Student: The target is a glycosyl transferase family 1 domain-containing protein: MEYLSIADVCIAPDQPNGLNEYLTLIKVMEYMKAKKPFVSFDLKETRDLAKGSGLYADSLDDFIQKILKIIDDPQLAAKLGKEGKAIIENEYLWEHSEKKLLSLYTKLLQ

The starting nanobody, numbered sequentially, is: QVQLVESGGGLVQVGGSLRLSCVVSGSTISGYSMGWYRQAPGKRREMVADIFSDGDTLYAGSVKGRFTISRDNAKKTSYLQMNNVKPEDTGVYYCRLIGDDSYWGQGTQVTVSS

Folding the sequences together gives this model.
Amino acid sequence: MEYLSIADVCIAPDQPNGLNEYLTLIKVMEYMKAKKPFVSFDLKETRDLAKGSGLYADSLDDFIQKILKIIDDPQLAAKLGKEGKAIIENEYLWEHSEKKLLSLYTKLLQ
Amino acid sequence: QVQLVESGGGLVQVGGSLRLSCVVSGSTISGYSMGWYRQAPGKRREMVADIFSDGDTLYAGSVKGRFTISRDNAKKTSYLQMNNVKPEDTGVYYCRLIGDDSYWGQGTQVTVSS
Repeated sequence: MEYLSIADVCIAPDQPNGLNEYLTLIKVMEYMKAKKPFVSFDLKETRDLAKGSGLYADSLDDFIQKILKIIDDPQLAAKLGKEGKAIIENEYLWEHSEKKLLSLYTKLLQ
Repeated sequence: QVQLVESGGGLVQVGGSLRLSCVVSGSTISGYSMGWYRQAPGKRREMVADIFSDGDTLYAGSVKGRFTISRDNAKKTSYLQMNNVKPEDTGVYYCRLIGDDSYWGQGTQVTVSS
């Protein structure tokens, strides 16, 4: 049984703003498709999309602690990744995710 | 706010059965894995069983074949069916929405007596 490294934990470290919210959703969808756990700042749209497939941080210190939590617990990492793939494979969640991205993108162009 | 409330704990004889329930309020459980953990006196909290949103399950080796985890997303509920209980199953059983440590229940006591 191998220990995880930082390279095995996906991150979406962008600070909340309109553009960064869009980039965060794109990254998170890619992580979920890849069956990989991730840490993101706690944004409503990200949590609504990814739900139980990631950990959500409310500060930089919390972000680092949650990265360490995933690294130190390979079983948690595997559970988060498995849940993320299950969510993405749901056709309803895919359609909902696309609508959220389009809404955010439209807001940025205005 | 999200709350998890366990029920169904109590005294059970060795070899007997008990069914624990965990009702979640303030959130959906769709898209979340749920778990049951336990803590015996003087020991660390340990995983007992997990159930993913797609219904897949994982069990600790010590309970495999004796315990069954299930979920009902419409009722926002997870169940742990405990069969053929042993003295080492004694402890406080906690329900969890997996991923966020702030989503734990209060615990329900299970005591296995001979």

All structures and binding outcomes here are computed, not measured.

The first mutant combines p.Asp50Glu, p.Leu58Lys and p.Ile98Thr. Binder Asp50 and Ile98 rest against target Lys79, the aspartate forming a salt bridge, while Leu58 has no steady contact. How does it stack up against the start?

Tutor: Behind it in predicted binding, with no reliable pose. Disturbed packing around target Lys79 may contribute. The start remains the parent.

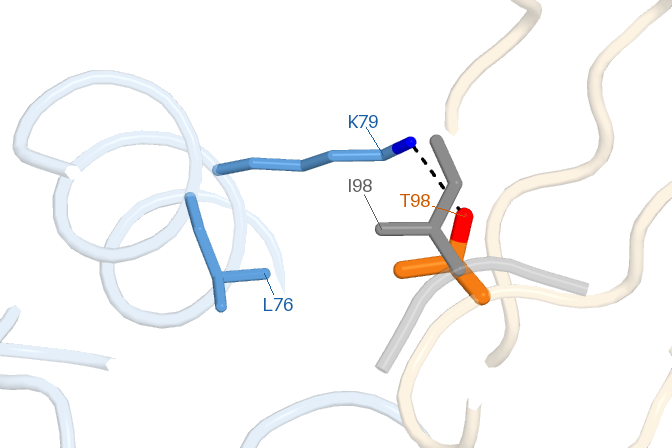
The p.Ile98Thr change near target Leu76 and Lys79, with the old side chain gray, the new orange and target residues blue. Here and below, any dashes link polar atoms that lie close in one sampled model; only those that persist from model to model count as bonds in the text.

Student: Do p.Asp50Phe, p.Ile98Tyr and p.Tyr103Trp together affect binding at all? The first two replace partners of target Lys79; binder Tyr103 grazes target Arg47.

Tutor: Yes, they weaken predicted binding, and the pose is uncertain. Phenylalanine cannot keep the salt bridge, which is one possible cause.

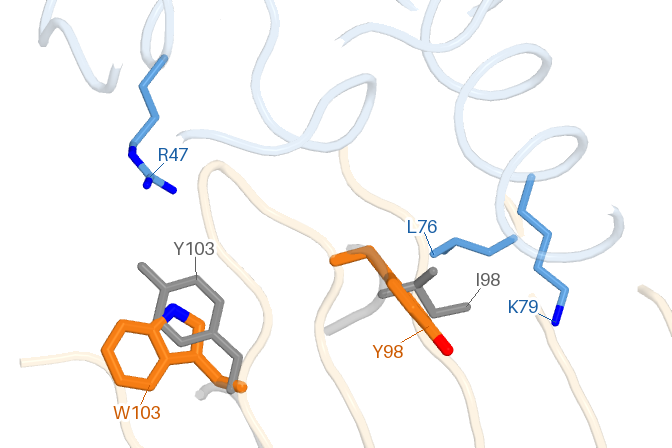
Changes p.Ile98Tyr and p.Tyr103Trp, overlaid on the parent's pose, with target Arg47 and Lys79.

Student: Binder Gly31 hydrogen-bonds to target Gly52, backbone to backbone; Tyr32 lies against target Lys51 and Gly52; Asp56 salt-bridges target Lys82. Do p.Gly31Tyr, p.Tyr32Arg and p.Asp56Ala make a better or worse binder?

Tutor: A far worse one, as modelled. Without a trustworthy pose, I can only suspect the lost packing and charge pairing.

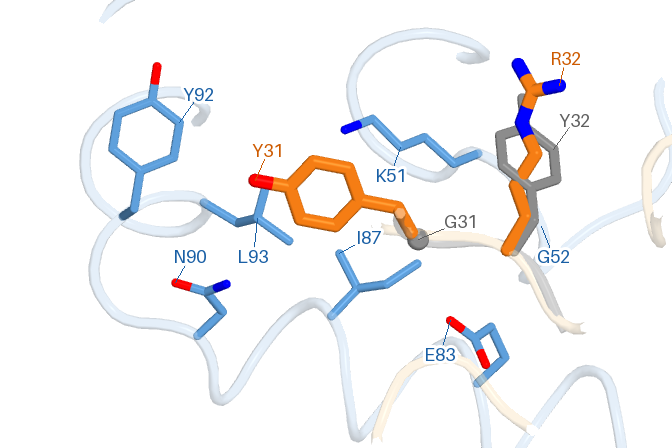
Changes p.Gly31Tyr and p.Tyr32Arg, overlaid on the parent's pose, with target Lys51, Gly52 and Glu83.

Student: How does p.Tyr32Arg alone compare with the parent, replacing that ring over target Lys51 and Gly52?

Tutor: It is predicted to fall behind, with its placement unresolved. That patch probably prefers an aromatic face to a flexible cation.

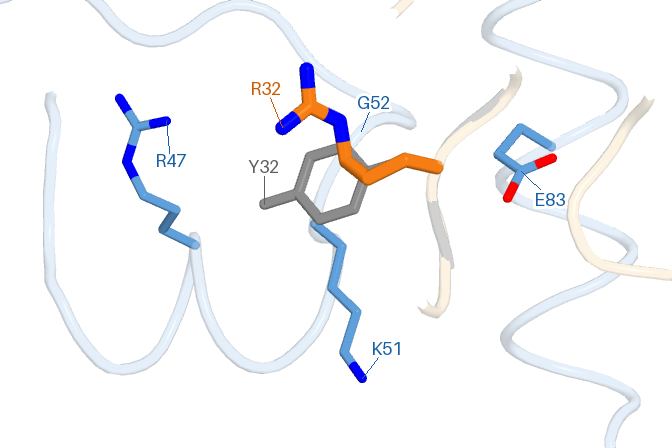
The p.Tyr32Arg change near target Lys51 and Gly52.

Student: Does combining p.Tyr32Lys, p.Ile98Val and p.Asp100Gln do anything? They replace the same ring, a partner of target Lys79, and an aspartate brushing target Arg47 and Leu55.

Tutor: Yes, computed binding weakens greatly. No convincing pose emerges; losing the ring may again contribute.

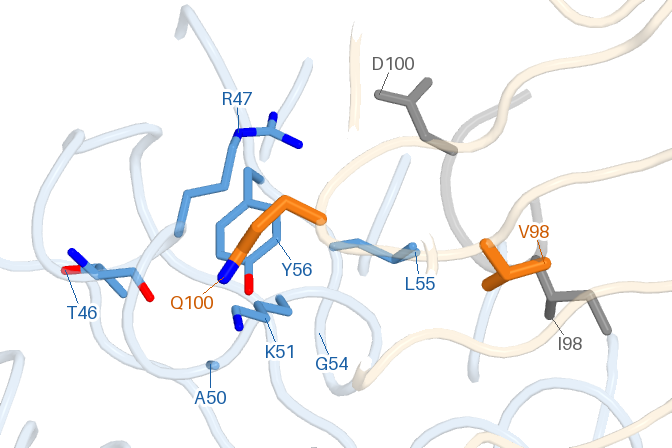
Changes p.Asp100Gln and p.Ile98Val, overlaid on the parent's pose, with target Arg47, Leu55 and Tyr56.

Student: Is the binder better or worse with only p.Gly31Asp, at the backbone bond to target Gly52?

Tutor: Much worse in the prediction, with no dependable pose. This spot may need glycine's small size or backbone freedom.

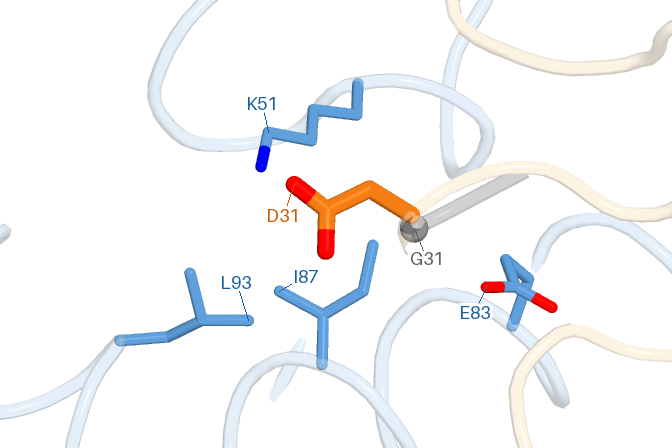
The p.Gly31Asp change, overlaid on the parent's pose, with target Lys51 and Glu83.

Student: Beside the binder's Tyr32 ring, Ser33 hydrogen-bonds to target Glu83, while Gly99 skims target Leu55, Lys69, Leu76 and Leu80. Where does a mutant with p.Tyr32Leu, p.Ser33Tyr and p.Gly99Tyr stand?

Tutor: Far behind the parent in predicted binding. Its placement is uncertain, but two large rings replacing small residues could crowd the interface.

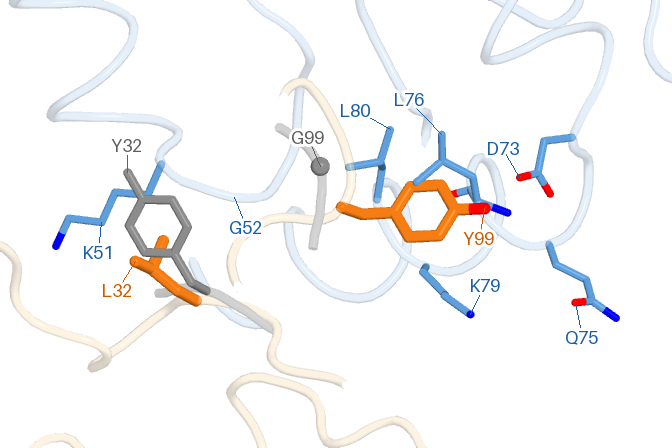
Changes p.Gly99Tyr and p.Tyr32Leu, overlaid on the parent's pose, with target Lys51, Leu76 and Leu80.

Student: Binder Ser33 and Ser53 both hydrogen-bond to target Glu83, and Phe52 leans on target Lys79 and Lys82. Do p.Ser33Gly, p.Phe52Val and p.Ser53Tyr shift binding?

Tutor: Yes, they are expected to weaken it sharply. There is no reliable pose, though removing both serine hydroxyls and shrinking the phenylalanine could explain the loss.

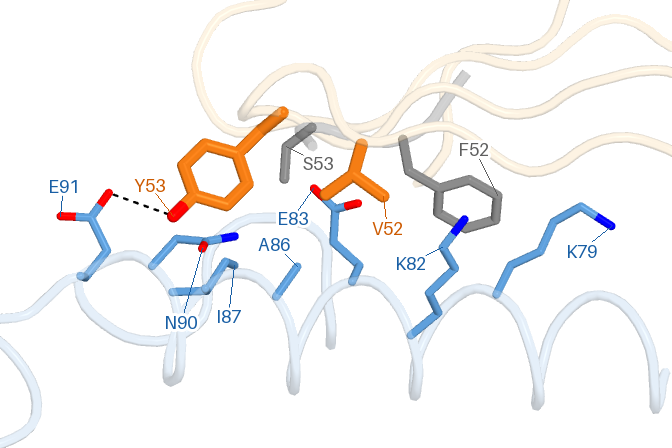
Changes p.Ser53Tyr and p.Phe52Val near target Lys79, Lys82 and Glu83.

Student: Does p.Ser33Thr alone, at that hydrogen bond to target Glu83, give a better or worse binder?

Tutor: A better one by prediction, and it becomes the parent. Threonine keeps the bond, and its methyl group may steady the loop. Binder Phe52 gains packing against target Glu83, and Asp100 against target Tyr56. However, binder Asp101 loses its salt bridge to target Lys69, and Arg96 now sits near the like-charged target Lys79.

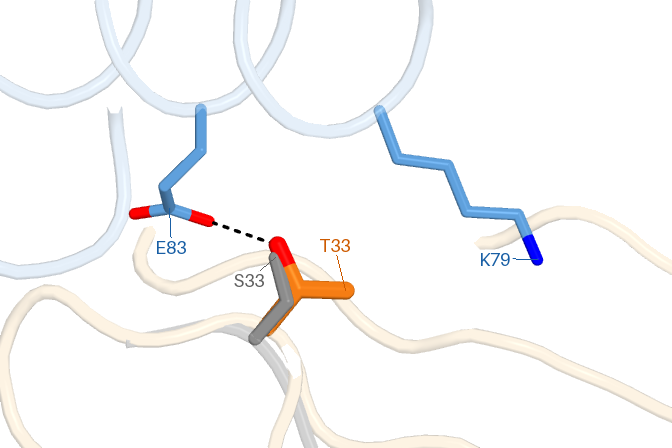
The p.Ser33Thr change near target Lys79 and Glu83.

Student: Next come p.Ile98Glu, p.Asp100Ser and p.Ser102Asp. Binder Ile98 contacts target Lys79. Asp100 now salt-bridges target Arg47 and Lys66 and hydrogen-bonds to target Tyr56's backbone; Ser102 grazes target Lys69 and Leu76. How does this mutant compare?

Tutor: It comes out ahead in modelled binding and becomes the parent. Binder Glu98 salt-bridges target Lys79, plausibly offsetting the binder's nearby positive Arg96. Ser100 keeps the backbone bond and nestles against target Leu55 and Tyr56, Asp101 pairs with target Arg47, and Asp102 has no steady contact. Target Lys79 loses a hydrogen bond with binder Tyr37 and packing with binder Asp50. No single change can take the credit.

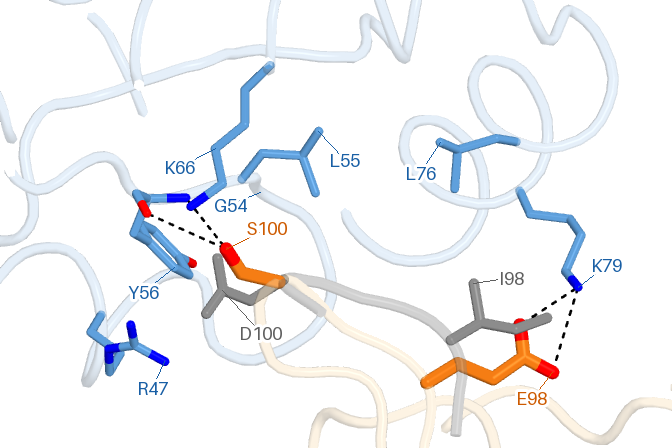
Changes p.Asp100Ser and p.Ile98Glu near target Arg47, Leu55, Tyr56 and Lys79.

Student: Do p.Ile29Phe, p.Tyr32Ala and p.Glu98Leu make any difference? Binder Ile29 has no steady contact, Tyr32 covers target Lys51 and Gly52, and Glu98 pairs with target Lys79.

Tutor: Yes, predicted binding drops steeply, leaving no clear pose. Losing both ring and salt bridge is a likely reason.

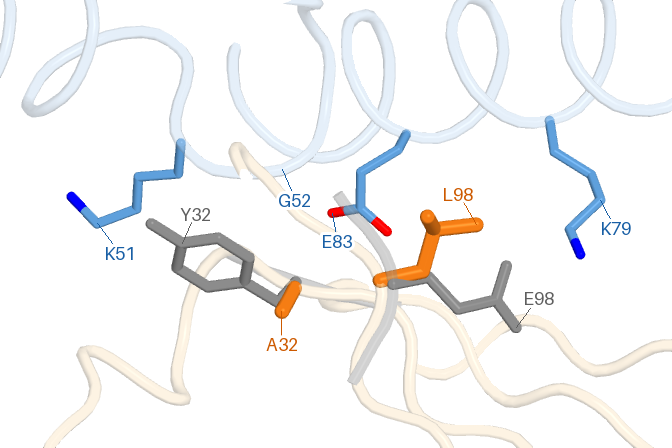
Changes p.Glu98Leu and p.Tyr32Ala, overlaid on the parent's pose, with target Lys51, Gly52 and Lys79.

Student: Is it better or worse with p.Thr33Ser, p.Glu98Ile and p.Ser100Glu, replacing partners of target Glu83, Lys79 and Tyr56, respectively?

Tutor: Far worse, as computed, and the pose is unresolved. Two changes undo substitutions from the improved parents, and glutamate may fit poorly where serine sits.

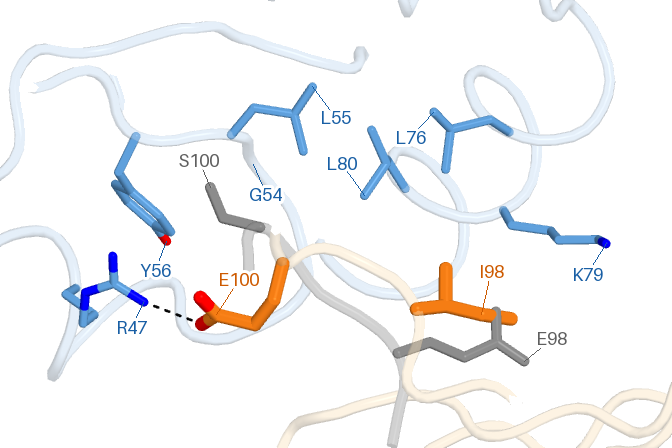
Changes p.Ser100Glu and p.Glu98Ile near target Leu55, Tyr56 and Lys79.

Student: How does p.Tyr32His, swapping the ring over target Lys51 and Gly52, measure up to the parent?

Tutor: It trails in predicted binding. Histidine touches the same residues, so the contacts don't explain it; perhaps its smaller, more polar ring packs less well.

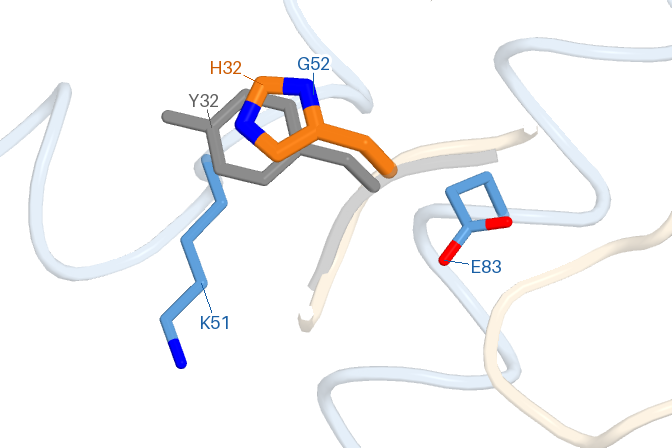
The p.Tyr32His change near target Lys51 and Gly52.

Student: Binder Gly99 now just brushes target Gly52. Does p.Gly99Gln affect binding at all?

Tutor: Yes, it is predicted to weaken it greatly. Glutamine finds no steady partner. Binder Asp101 switches from target Arg47 to Lys66, Asp54 pairs with target Lys82, and Thr33 adds a backbone bond to target Glu83. These contacts hardly explain the loss; the loop may need glycine's flexibility.

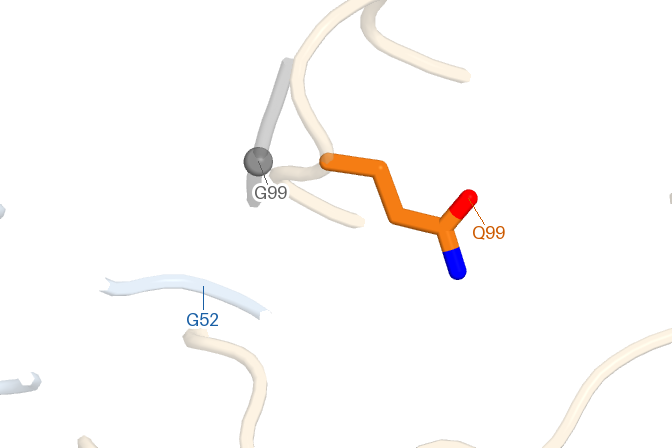
The p.Gly99Gln change near target Gly52.

Student: Binder Ser53 hydrogen-bonds to target Glu83 through both backbone and side chain. Does p.Ser53Ala make a better or worse binder?

Tutor: A much worse one, by prediction. Only the backbone bond survives, suggesting that the hydroxyl's bond to the carboxylate matters considerably.

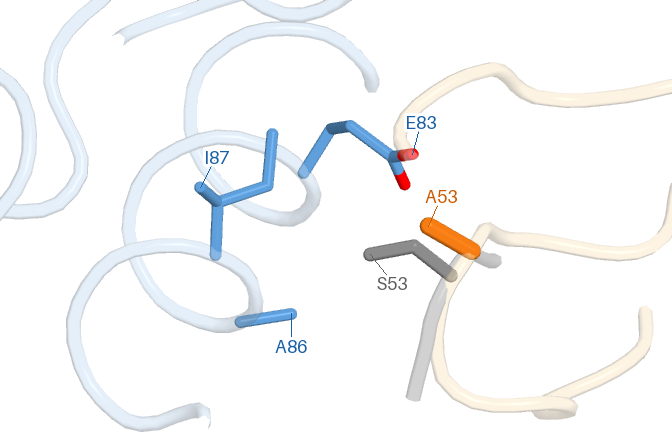
The p.Ser53Ala change near target Glu83, Ala86 and Ile87.

Student: Where do p.Tyr32Phe, p.Ser100Lys and p.Asp101Gly leave the binder? They replace the ring over target Lys51, the serine against target Leu55 and Tyr56, and the partner of target Arg47.

Tutor: Far behind the parent in computed binding, without a credible pose. Adding a cation and removing an acid near target Arg47 may be unfavorable; phenylalanine's own effect cannot be separated.

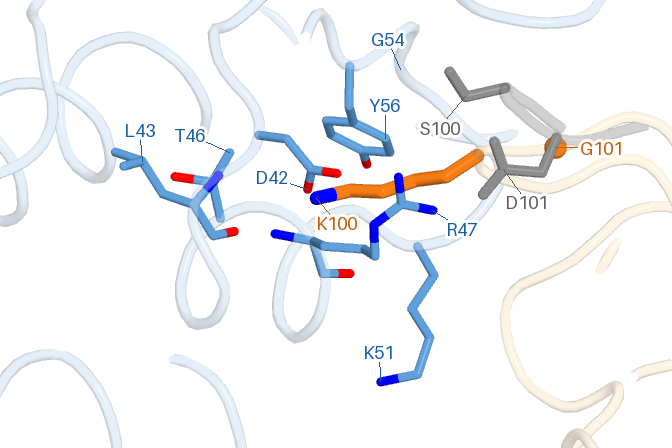
Changes p.Ser100Lys and p.Asp101Gly, overlaid on the parent's pose, with target Arg47 and Tyr56.

Student: Which design is best overall?

Tutor: The one carrying p.Ser33Thr, p.Ile98Glu, p.Asp100Ser and p.Ser102Asp. It is predicted to bind far better than the start, with moderate confidence in its interface: QVQLVESGGGLVQVGGSLRLSCVVSGSTISGYTMGWYRQAPGKRREMVADIFSDGDTLYAGSVKGRFTISRDNAKKTSYLQMNNVKPEDTGVYYCRLEGSDDYWGQGTQVTVSS

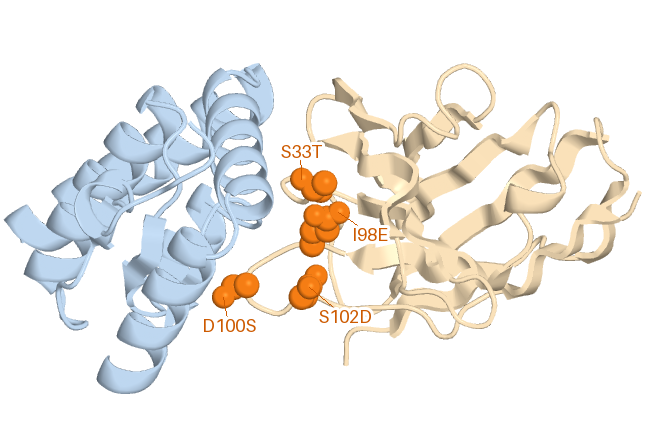
The final complex, with the target pale blue, the binder pale orange and side chains that differ from the start as orange spheres.

Student: What does this target want from a binder?

Tutor: The predictions favor small hydroxyl-bearing residues, binder Thr33 and Ser53, facing target Glu83, along with Tyr32 over target Lys51 and Gly52, and glycines at binder positions 31 and 99. Single changes support each of these.

With less direct evidence, they favor acids facing the target's cations: binder Asp50 and Glu98 at target Lys79, Asp56 at target Lys82, and Asp101 at target Arg47. The binder's aromatic Phe52 lies across target Lys79, Lys82 and Glu83, and its compact Ser100 fits against target Leu55 and Tyr56.

They argue against replacing either glycine, trading away the tyrosine, removing those hydroxyls, or stripping acids from beside the target's positive charges.